# Nanobody substitutions against an IrrE N-terminal-like domain-containing protein

The starting design is a 122-residue nanobody that sits across helices, strands and loops of an IrrE N-terminal-like domain-containing protein from Actinomycetes. All structures and binding outcomes here are predictions from a modeled interface, not measurements.

Target sequence, possibly a single domain: MTRFQEAAYDAQLAAGLPVSELAASLLTRHEGPIGMGMCAEYLHAIQQSDWFTAAFTAHAEPVAVVGGPGVSQADAAQRLVRIGADDRWDAQTCEHACLHELAHIVTPDRVVGNELREPAQGPSSSRGHHHAWRANFIFIVQMTLGRQASHRLRHEFARWGLPTR

Starting binder: QVQLQESGGGLVQPGGSLRLSCAASGFDVIIIVGSWVRQAPGEGREWVSSIVVKTGQTYYDDSVKGRFTIARDNVKNTLYLLMDSLKSDDTAVYYCTTQAKSRSSKGVYEVWGQGTQVTVSS

A model of the two together, with the target as the first chain:
């Protein structure tokens, strides 16, 4: 509920992001939603890529993935992601949730001046989708889903009042 | 490579209790997350609970919160699910599953046990 009413989620949905070949092959259903282990495999494959390790060197250790009710969320301090069941019924939606939360993992929720503090508590909020998060999410989208996808995402952020520069 | 073997399932009356165990075996493996997933007849797989090994944090589906407890014995490398106040809706095959990493490789992989039957019958 709160997730879909926040401008960052509206922009993400409006961008019409595609599905990657990696996600289409890994994030498959077997008598239920896509498994959390498949999400972990997908995220770790991204974390092992040369572009990810170059850009986010401190975040190469595997992210733990758990389930749960409600919306997907991240805890950067714990290197943990929750991908909610509603986001795991198809590869495209599941990938987008995984990338959204990975952007939180590499971007602390709180920034005071140019210093990192502690991640925001609770679900992803407008506080969590600040400029640094948007820049990292756009970059992750570009490297995983392509330049056209990242341009559409940047455009939608601007259209929803969340400029990236 | 990790292998998982569940045990402790059985027939129990409503309101009863069971303790499931999942023994993990294998060399040079780091377990990141241990989880229980269940599947009732004619239904899809449903996540029940997870524990993050490094921190000990636990997570539960709303349908089992307050009744089930996930725990891990790091010495025995065994994952547990303590089930109290069982209901007929809890009848299912319960699978242990883990997110694991080989110490010698970068890959994270998922491992599943063969499952143990829990039947709650009045």
């Amino acid at each position: 509920m709160t997730r879909f009413q926040e401008a960052a989620y509206d922009a993400q949905l409006a961008a019409g992001l595609p599905v990657s070949e990696l996600a289409a092959s890994l994030l498959t259903r077997h008598e239920g939603p896509i498994g959390m282990g498949m999400c972990a495999e997908y995220l770790h494959a991204i974390q092992q890529s040369d572009w990810f390790t170059a850009a986010f060197t401190a975040h190469a250790e595997p992210v733990a993935v758990v389930g749960g009710p409600g919306v997907s969320q991240a805890d950067a301090a714990q290197r943990l992601v929750r991908i909610g069941a509603d986001d795991r019924w198809d590869a495209q939606t599941c990938e987008h949730a995984c990338l959204h939360e990975l952007a939180h993992i590499v971007t602390p929720d709180r920034v005071v001046g140019n210093e990192l503090r502690e991640p925001a508590q609770g679900p992803s909020s407008s506080r969590g989708h600040h400029h640094a998060w948007r820049a990292n999410f756009i970059f992750i989208v570009q490297m995983t889903l392509g330049r056209q996808a990242s341009h559409r995402l940047r455009h939608e952020f601007a259209r929803w009042g969340l400029p990236t520069r | 490579q990790v292998q998982l073997q569940e045990s402790g399932g059985g027939l129990v009356q409503p309101g009863g209790s069971l303790r499931l165990s999942c023994a993990a075996s294998g060399f040079d493996v780091i377990i990141i997350v241990g989880s229980w997933v269940r599947q009732a007849p004619g239904e899809g797989r449903e996540w029940v609970s997870s524990i993050v090994v490094k921190t000990g944090q636990t997570y539960y589906d709303d349908s089992v919160k307050g009744r089930f407890t996930i725990a891990r014995d790091n010495v025995k490398n065994t994952l547990y699910l303590l089930m109290d106040s069982l209901k007929s809706d809890d009848t299912a095959v319960y699978y242990c599953t883990t997110q694991a990493k080989s110490r010698s490789s970068k890959g994270v992989y998922e491992v599943w046990g063969q499952g143990t039957q829990v039947t709650v019958s009045s």

Numbering is sequential along each chain, with no antibody scheme. The binder's CDR3 lies against the target's helical Gly37, Ala40, Glu41 and His44, and reaches Pro62 and Val65. CDR1 meets target Pro62 and Ala64, while CDR2 covers strand residues Val66 and Leu80. In the binder's framework, Trp47 rests on target Met36, Gly67 and Gly68, and Gln39 and Arg45 hydrogen bond to target Glu31.

Each trial makes a substitution in the working design, the best binder so far.

## Trial 1: threonine 55 to asparagine

Relative to the starting design, asparagine at 55 makes the predicted interaction neither stronger nor weaker. In CDR2, threonine only grazes target Gln78, whereas the asparagine amide hydrogen bonds to it. The bond brings no clear gain, and threonine stays.

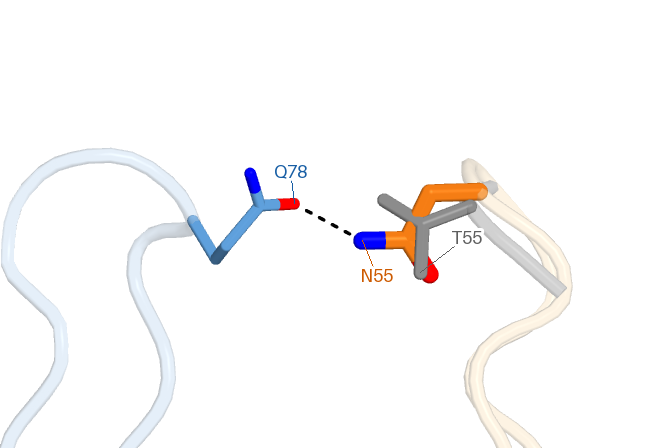
Binder threonine 55 (gray) to asparagine (orange), with target Gln78 (blue). Throughout, dashed lines are the polar contacts of just the one model drawn; the text counts only contacts that most of the models share.

## Trial 2: glycine 107 to arginine

Arginine at 107 yields a binder predicted to grip the target more firmly. The CDR3 glycine brushes target His44 and Gln48, while arginine forms a salt bridge with Glu41. That pairing probably outweighs the loss of binder Gln39's bond to target Glu31 and binder Asp62's contact with target Pro69. Arg107 joins the working design.

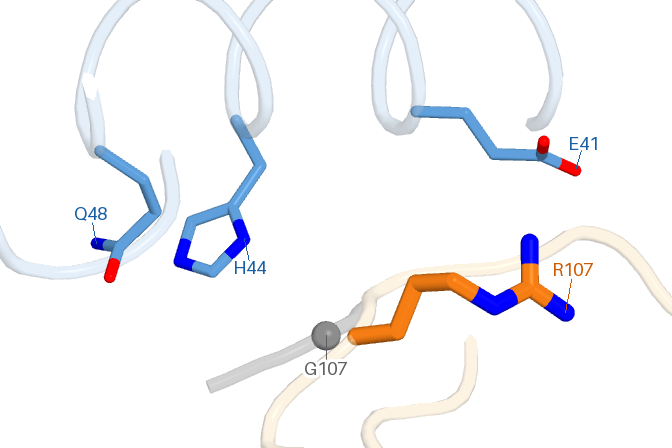
Glycine 107 to arginine, with target Glu41, His44 and Gln48.

## Trial 3: valine 108 to serine

The binder takes serine at 108, and a large impairment in predicted binding follows. The CDR3 valine nestles against target Ala40, His44 and Pro62, but the variant cannot be placed reliably. Small, polar serine probably cannot replace that nonpolar contact. Valine stays.

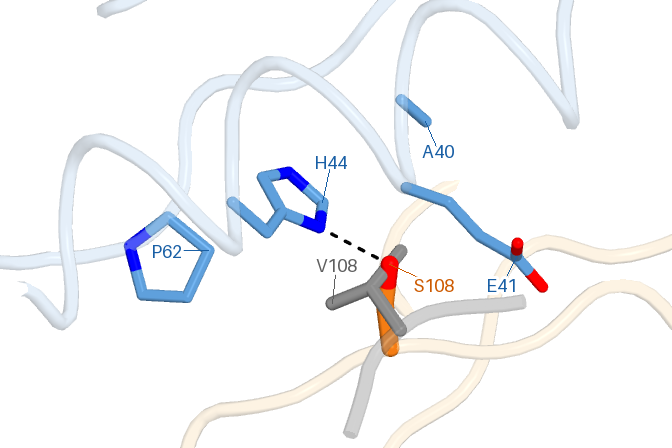
Valine 108 to serine, with target Ala40, Glu41, His44 and Pro62.

## Trial 4: glutamine 99 to valine

The computed verdict on valine at 99 is strongly detrimental. The CDR3 glutamine touches target Gly37, Ala40 and Val65 and hydrogen bonds to the Val65 backbone. Valine is shorter and has no amide, which may explain why the variant finds no dependable binding position. Glutamine stays.

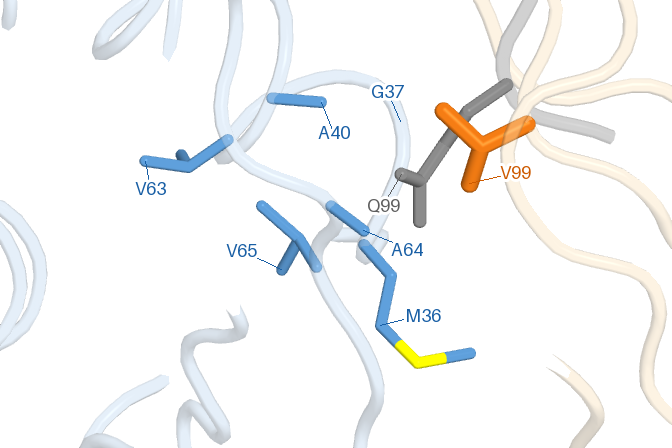
Glutamine 99 to valine, with target Gly37, Ala40 and Val65.

## Trial 5: glutamate 110 to aspartate

Relative to the working design, aspartate at 110 makes the predicted interaction much weaker. The CDR3 glutamate lies against target Gly35 and Gly37 and hydrogen bonds to the Gly37 backbone, while its own backbone bonds to Glu41. The variant's placement is uncertain. Since aspartate keeps the charge, its shorter reach is the likely problem. Glutamate stays.

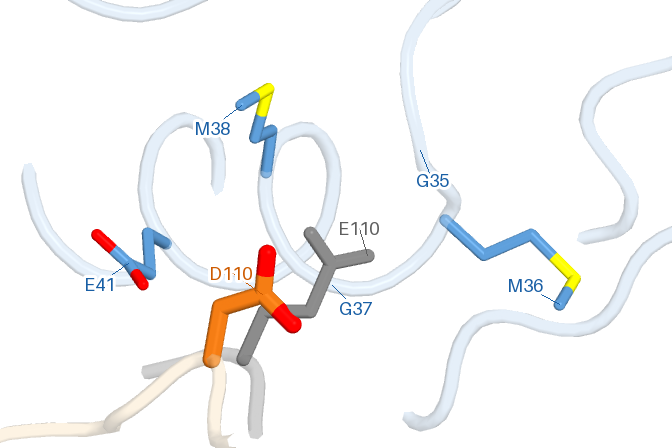
Glutamate 110 to aspartate, with target Gly35, Gly37 and Glu41.

## Trial 6: valine 52 to tryptophan

Tryptophan at 52 yields a binder expected to hold the target far less firmly. The CDR2 valine only skims target Val66 and Leu80, yet enlarging it leaves no trustworthy model of the complex. There may be too little room for an indole ring. Valine stays.

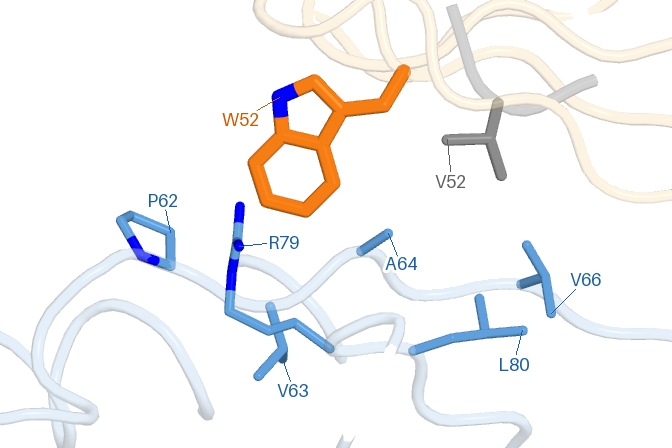
Valine 52 to tryptophan, with target Ala64, Val66 and Leu80.

## Trial 7: lysine 101 to glutamine

Position 101 becomes glutamine, and a large enhancement in predicted binding follows. Both side chains rest on target loop residue Pro62, so the contacts do not explain the gain. This CDR3 site may prefer a shorter or uncharged residue. Gln101 is carried forward with Arg107.

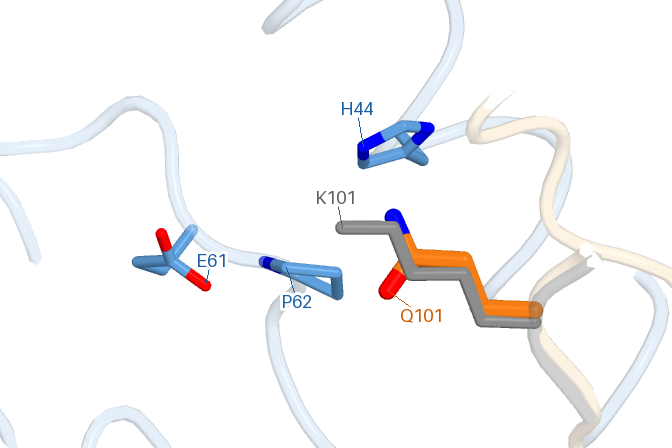
Lysine 101 to glutamine, with target His44, Glu61 and Pro62.

## Trial 8: glutamate 110 to alanine

The alanine 110 variant is modeled as strongly detrimental. Alanine still touches target Gly37, and its backbone bonds to Glu41, but glutamate's hydrogen bond to the Gly37 backbone disappears. Binder Gln99 also loses contact with Gly37. Together with the aspartate result, this suggests a need for a polar group with enough reach. Glutamate stays.

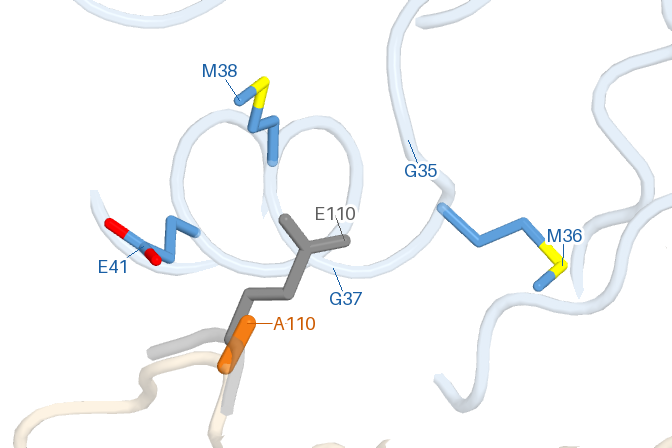
Glutamate 110 to alanine, with target Gly35, Gly37 and Glu41.

## Trial 9: glutamine 101 to arginine

Compared with the working design, arginine at 101 makes the modeled interaction much weaker. It keeps the contact with target Pro62 and adds a salt bridge to Glu61, so the contacts alone cannot account for the drop. Lysine also trails glutamine, suggesting that long, positive side chains suit this site poorly. Glutamine stays.

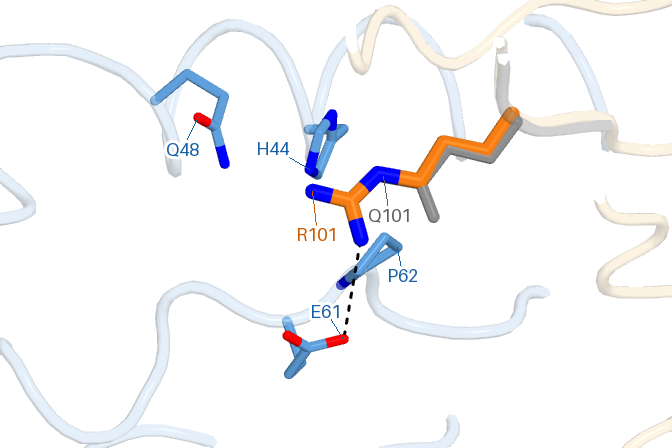
Glutamine 101 to arginine, with target Glu61 and Pro62.

## Trial 10: serine 102 to aspartate

Aspartate at 102 yields a binder predicted to grip about as firmly. Neither residue makes a lasting target contact from this CDR3 position, so the added charge presumably has little to act on. Serine stays.

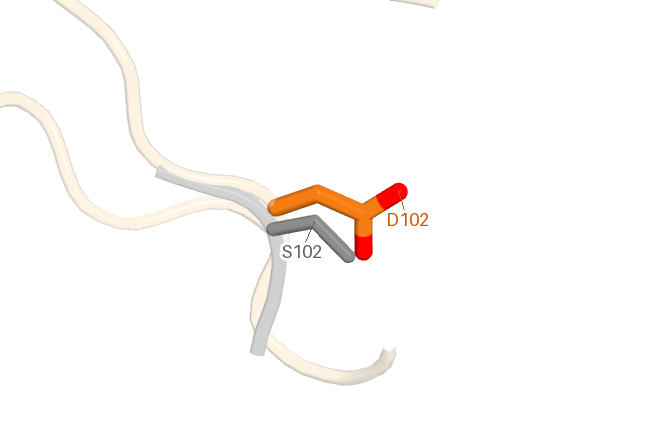
Serine 102 to aspartate, with no target residue near enough to show.

## Trial 11: valine 33 to tyrosine

The binder takes tyrosine at 33, and predicted binding falls sharply. The CDR1 valine sits against target strand residue Ala64, whereas the variant settles into no convincing arrangement. The aromatic ring probably crowds a site suited to a compact side chain. Valine stays.

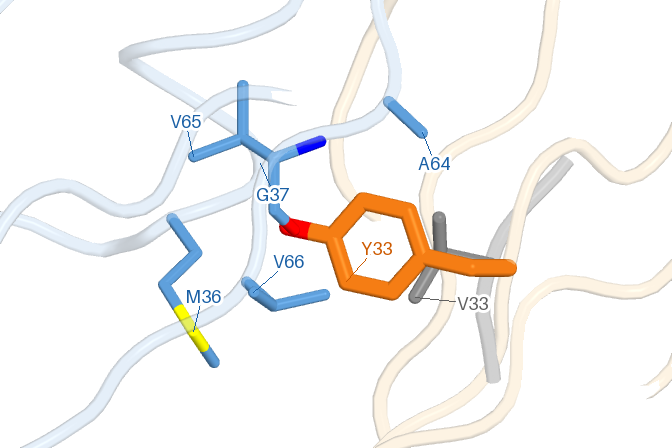
Valine 33 to tyrosine, overlaid on the earlier design's pose, with target Ala64, Val65 and Val66.

## Trial 12: tyrosine 59 to lysine

The computed verdict on lysine at 59 is strongly detrimental. The CDR2 tyrosine covers target Val66 and Leu80, while lysine scarcely reaches Leu80. A flexible, charged chain is probably a poor partner for this hydrophobic patch, and a new salt bridge from binder Lys54 to target Glu61 does not compensate. Tyrosine stays.

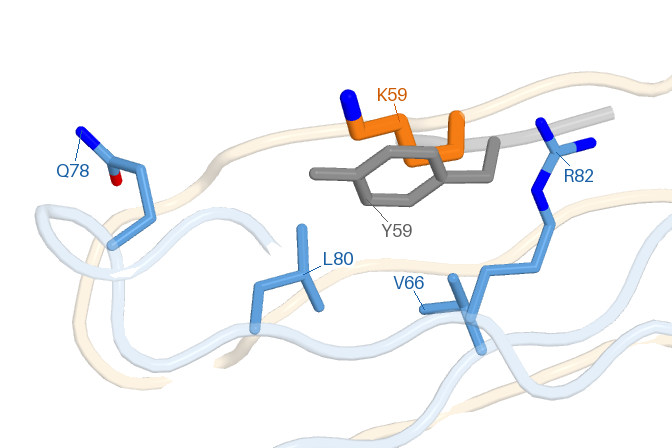
Tyrosine 59 to lysine, with target Val66, Leu80 and Arg82.

## Trial 13: valine 108 to lysine

Relative to the working design, lysine at 108 makes the predicted interaction far weaker. Valine fits against target Ala40, Glu41, His44 and Pro62, and the variant has no reliable placement. Even with Glu41 nearby, a long, charged chain seems ill suited to this space. Valine stays.

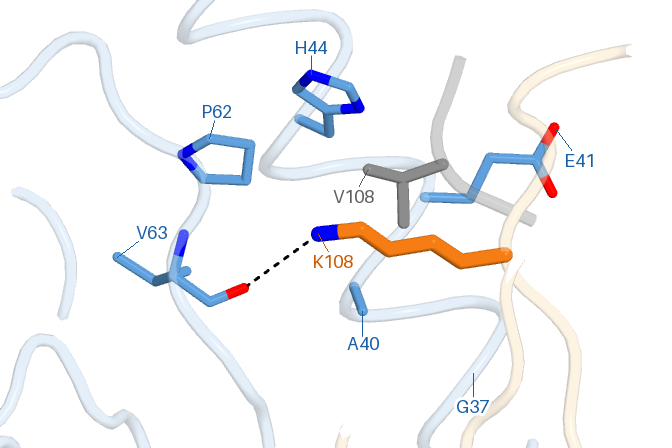
Valine 108 to lysine, with target Ala40, Glu41, His44 and Pro62.

## Trial 14: threonine 55 to asparagine

Asparagine at 55, now alongside Gln101 and Arg107, yields a binder predicted to grip more firmly. A hydrogen bond again replaces the faint contact with target Gln78, while binder Trp47 loses touch with target Gly68. The same bond forms in trial 1 without clear benefit, so its value may depend on the other substitutions, though the contacts do not show how. Asn55 joins the working design.

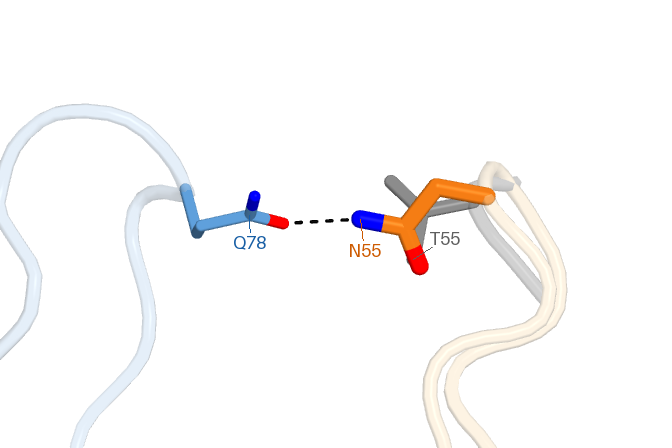
Threonine 55 to asparagine, with target Gln78.

## Trial 15: valine 108 to leucine

Position 108 becomes leucine, and a large impairment in modeled binding follows. Leucine meets the same target residues as valine. Elsewhere, binder Trp47 regains target Gly68, but binder Arg45, Tyr59 and Gln101 lose their respective interactions with target Glu31, Arg82 and Pro62. The extra bulk may shift the whole binder. Valine stays.

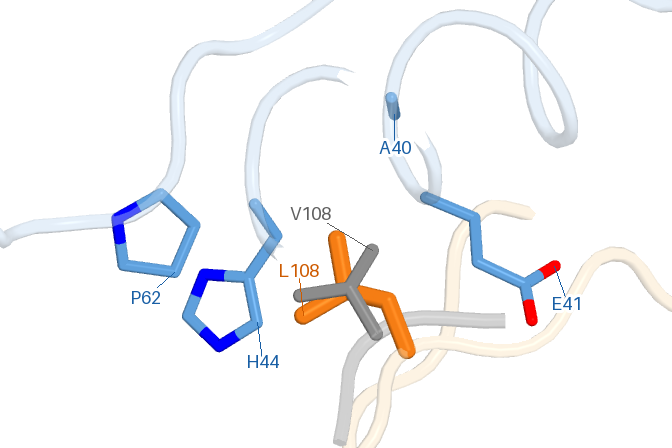
Valine 108 to leucine, with target Ala40, Glu41, His44 and Pro62.

## Trial 16: serine 35 to arginine

The arginine 35 variant is predicted to be strongly detrimental. The CDR1 serine hardly meets target Met36, whereas arginine lies against it and hydrogen bonds to the Val65 backbone. Binder Trp47 regains target Gly68, and binder Gln99 gains a bond to the target's Val63 backbone. However, Gln99 loses its close fit against Gly37 and Val65, and binder Tyr59 leaves target Arg82. Arginine probably gains its contacts at Gln99's expense. Serine stays.

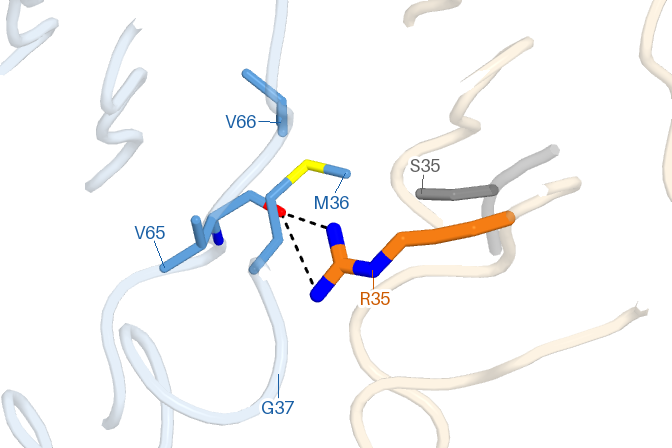
Serine 35 to arginine, with target Met36, Gly37 and Val65.

## The final design

The best design overall combines threonine 55 to asparagine, lysine 101 to glutamine and glycine 107 to arginine. It is predicted to bind far better than the starting design, and its interface is modeled with confidence.

Final binder: QVQLQESGGGLVQPGGSLRLSCAASGFDVIIIVGSWVRQAPGEGREWVSSIVVKNGQTYYDDSVKGRFTIARDNVKNTLYLLMDSLKSDDTAVYYCTTQAQSRSSKRVYEVWGQGTQVTVSS

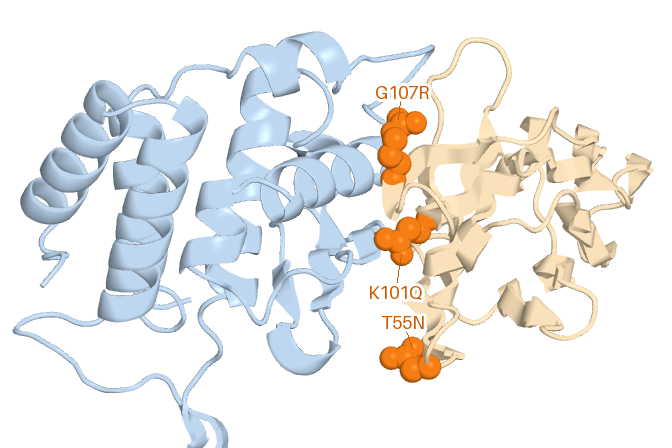
The final complex, with the target pale blue, the binder pale orange and the substituted side chains as orange spheres.

## What the predictions favor

In the binder's CDR3, the predictions favor closely matched side chains. Position 108 suits compact, nonpolar valine between the target's helical face and Pro62, over serine, lysine or even leucine. Gln99 and Glu110 appear to need both length and polarity to reach the target backbone at Val65 and Gly37. Arginine is favored at 107, opposite target Glu41, but neutral glutamine is preferred to either positive residue tried at 101.

Along the target's strands, the models favor a small hydrophobic residue at binder position 33 against Ala64, and tyrosine at 59 over Val66 and Leu80. Asparagine at 55, bonding to target Gln78, is favored once Gln101 and Arg107 are present. Binder Ile32, Gln39, Arg45, Trp47 and Ser50 complete the interface, though their preferences are untested.

The predictions argue against bulky residues at 33, 35 and 52, shorter ones at 99 and 110, and lysine on the hydrophobic patch at 59. They also caution against adding a salt bridge or hydrogen bond at the cost of the existing fit.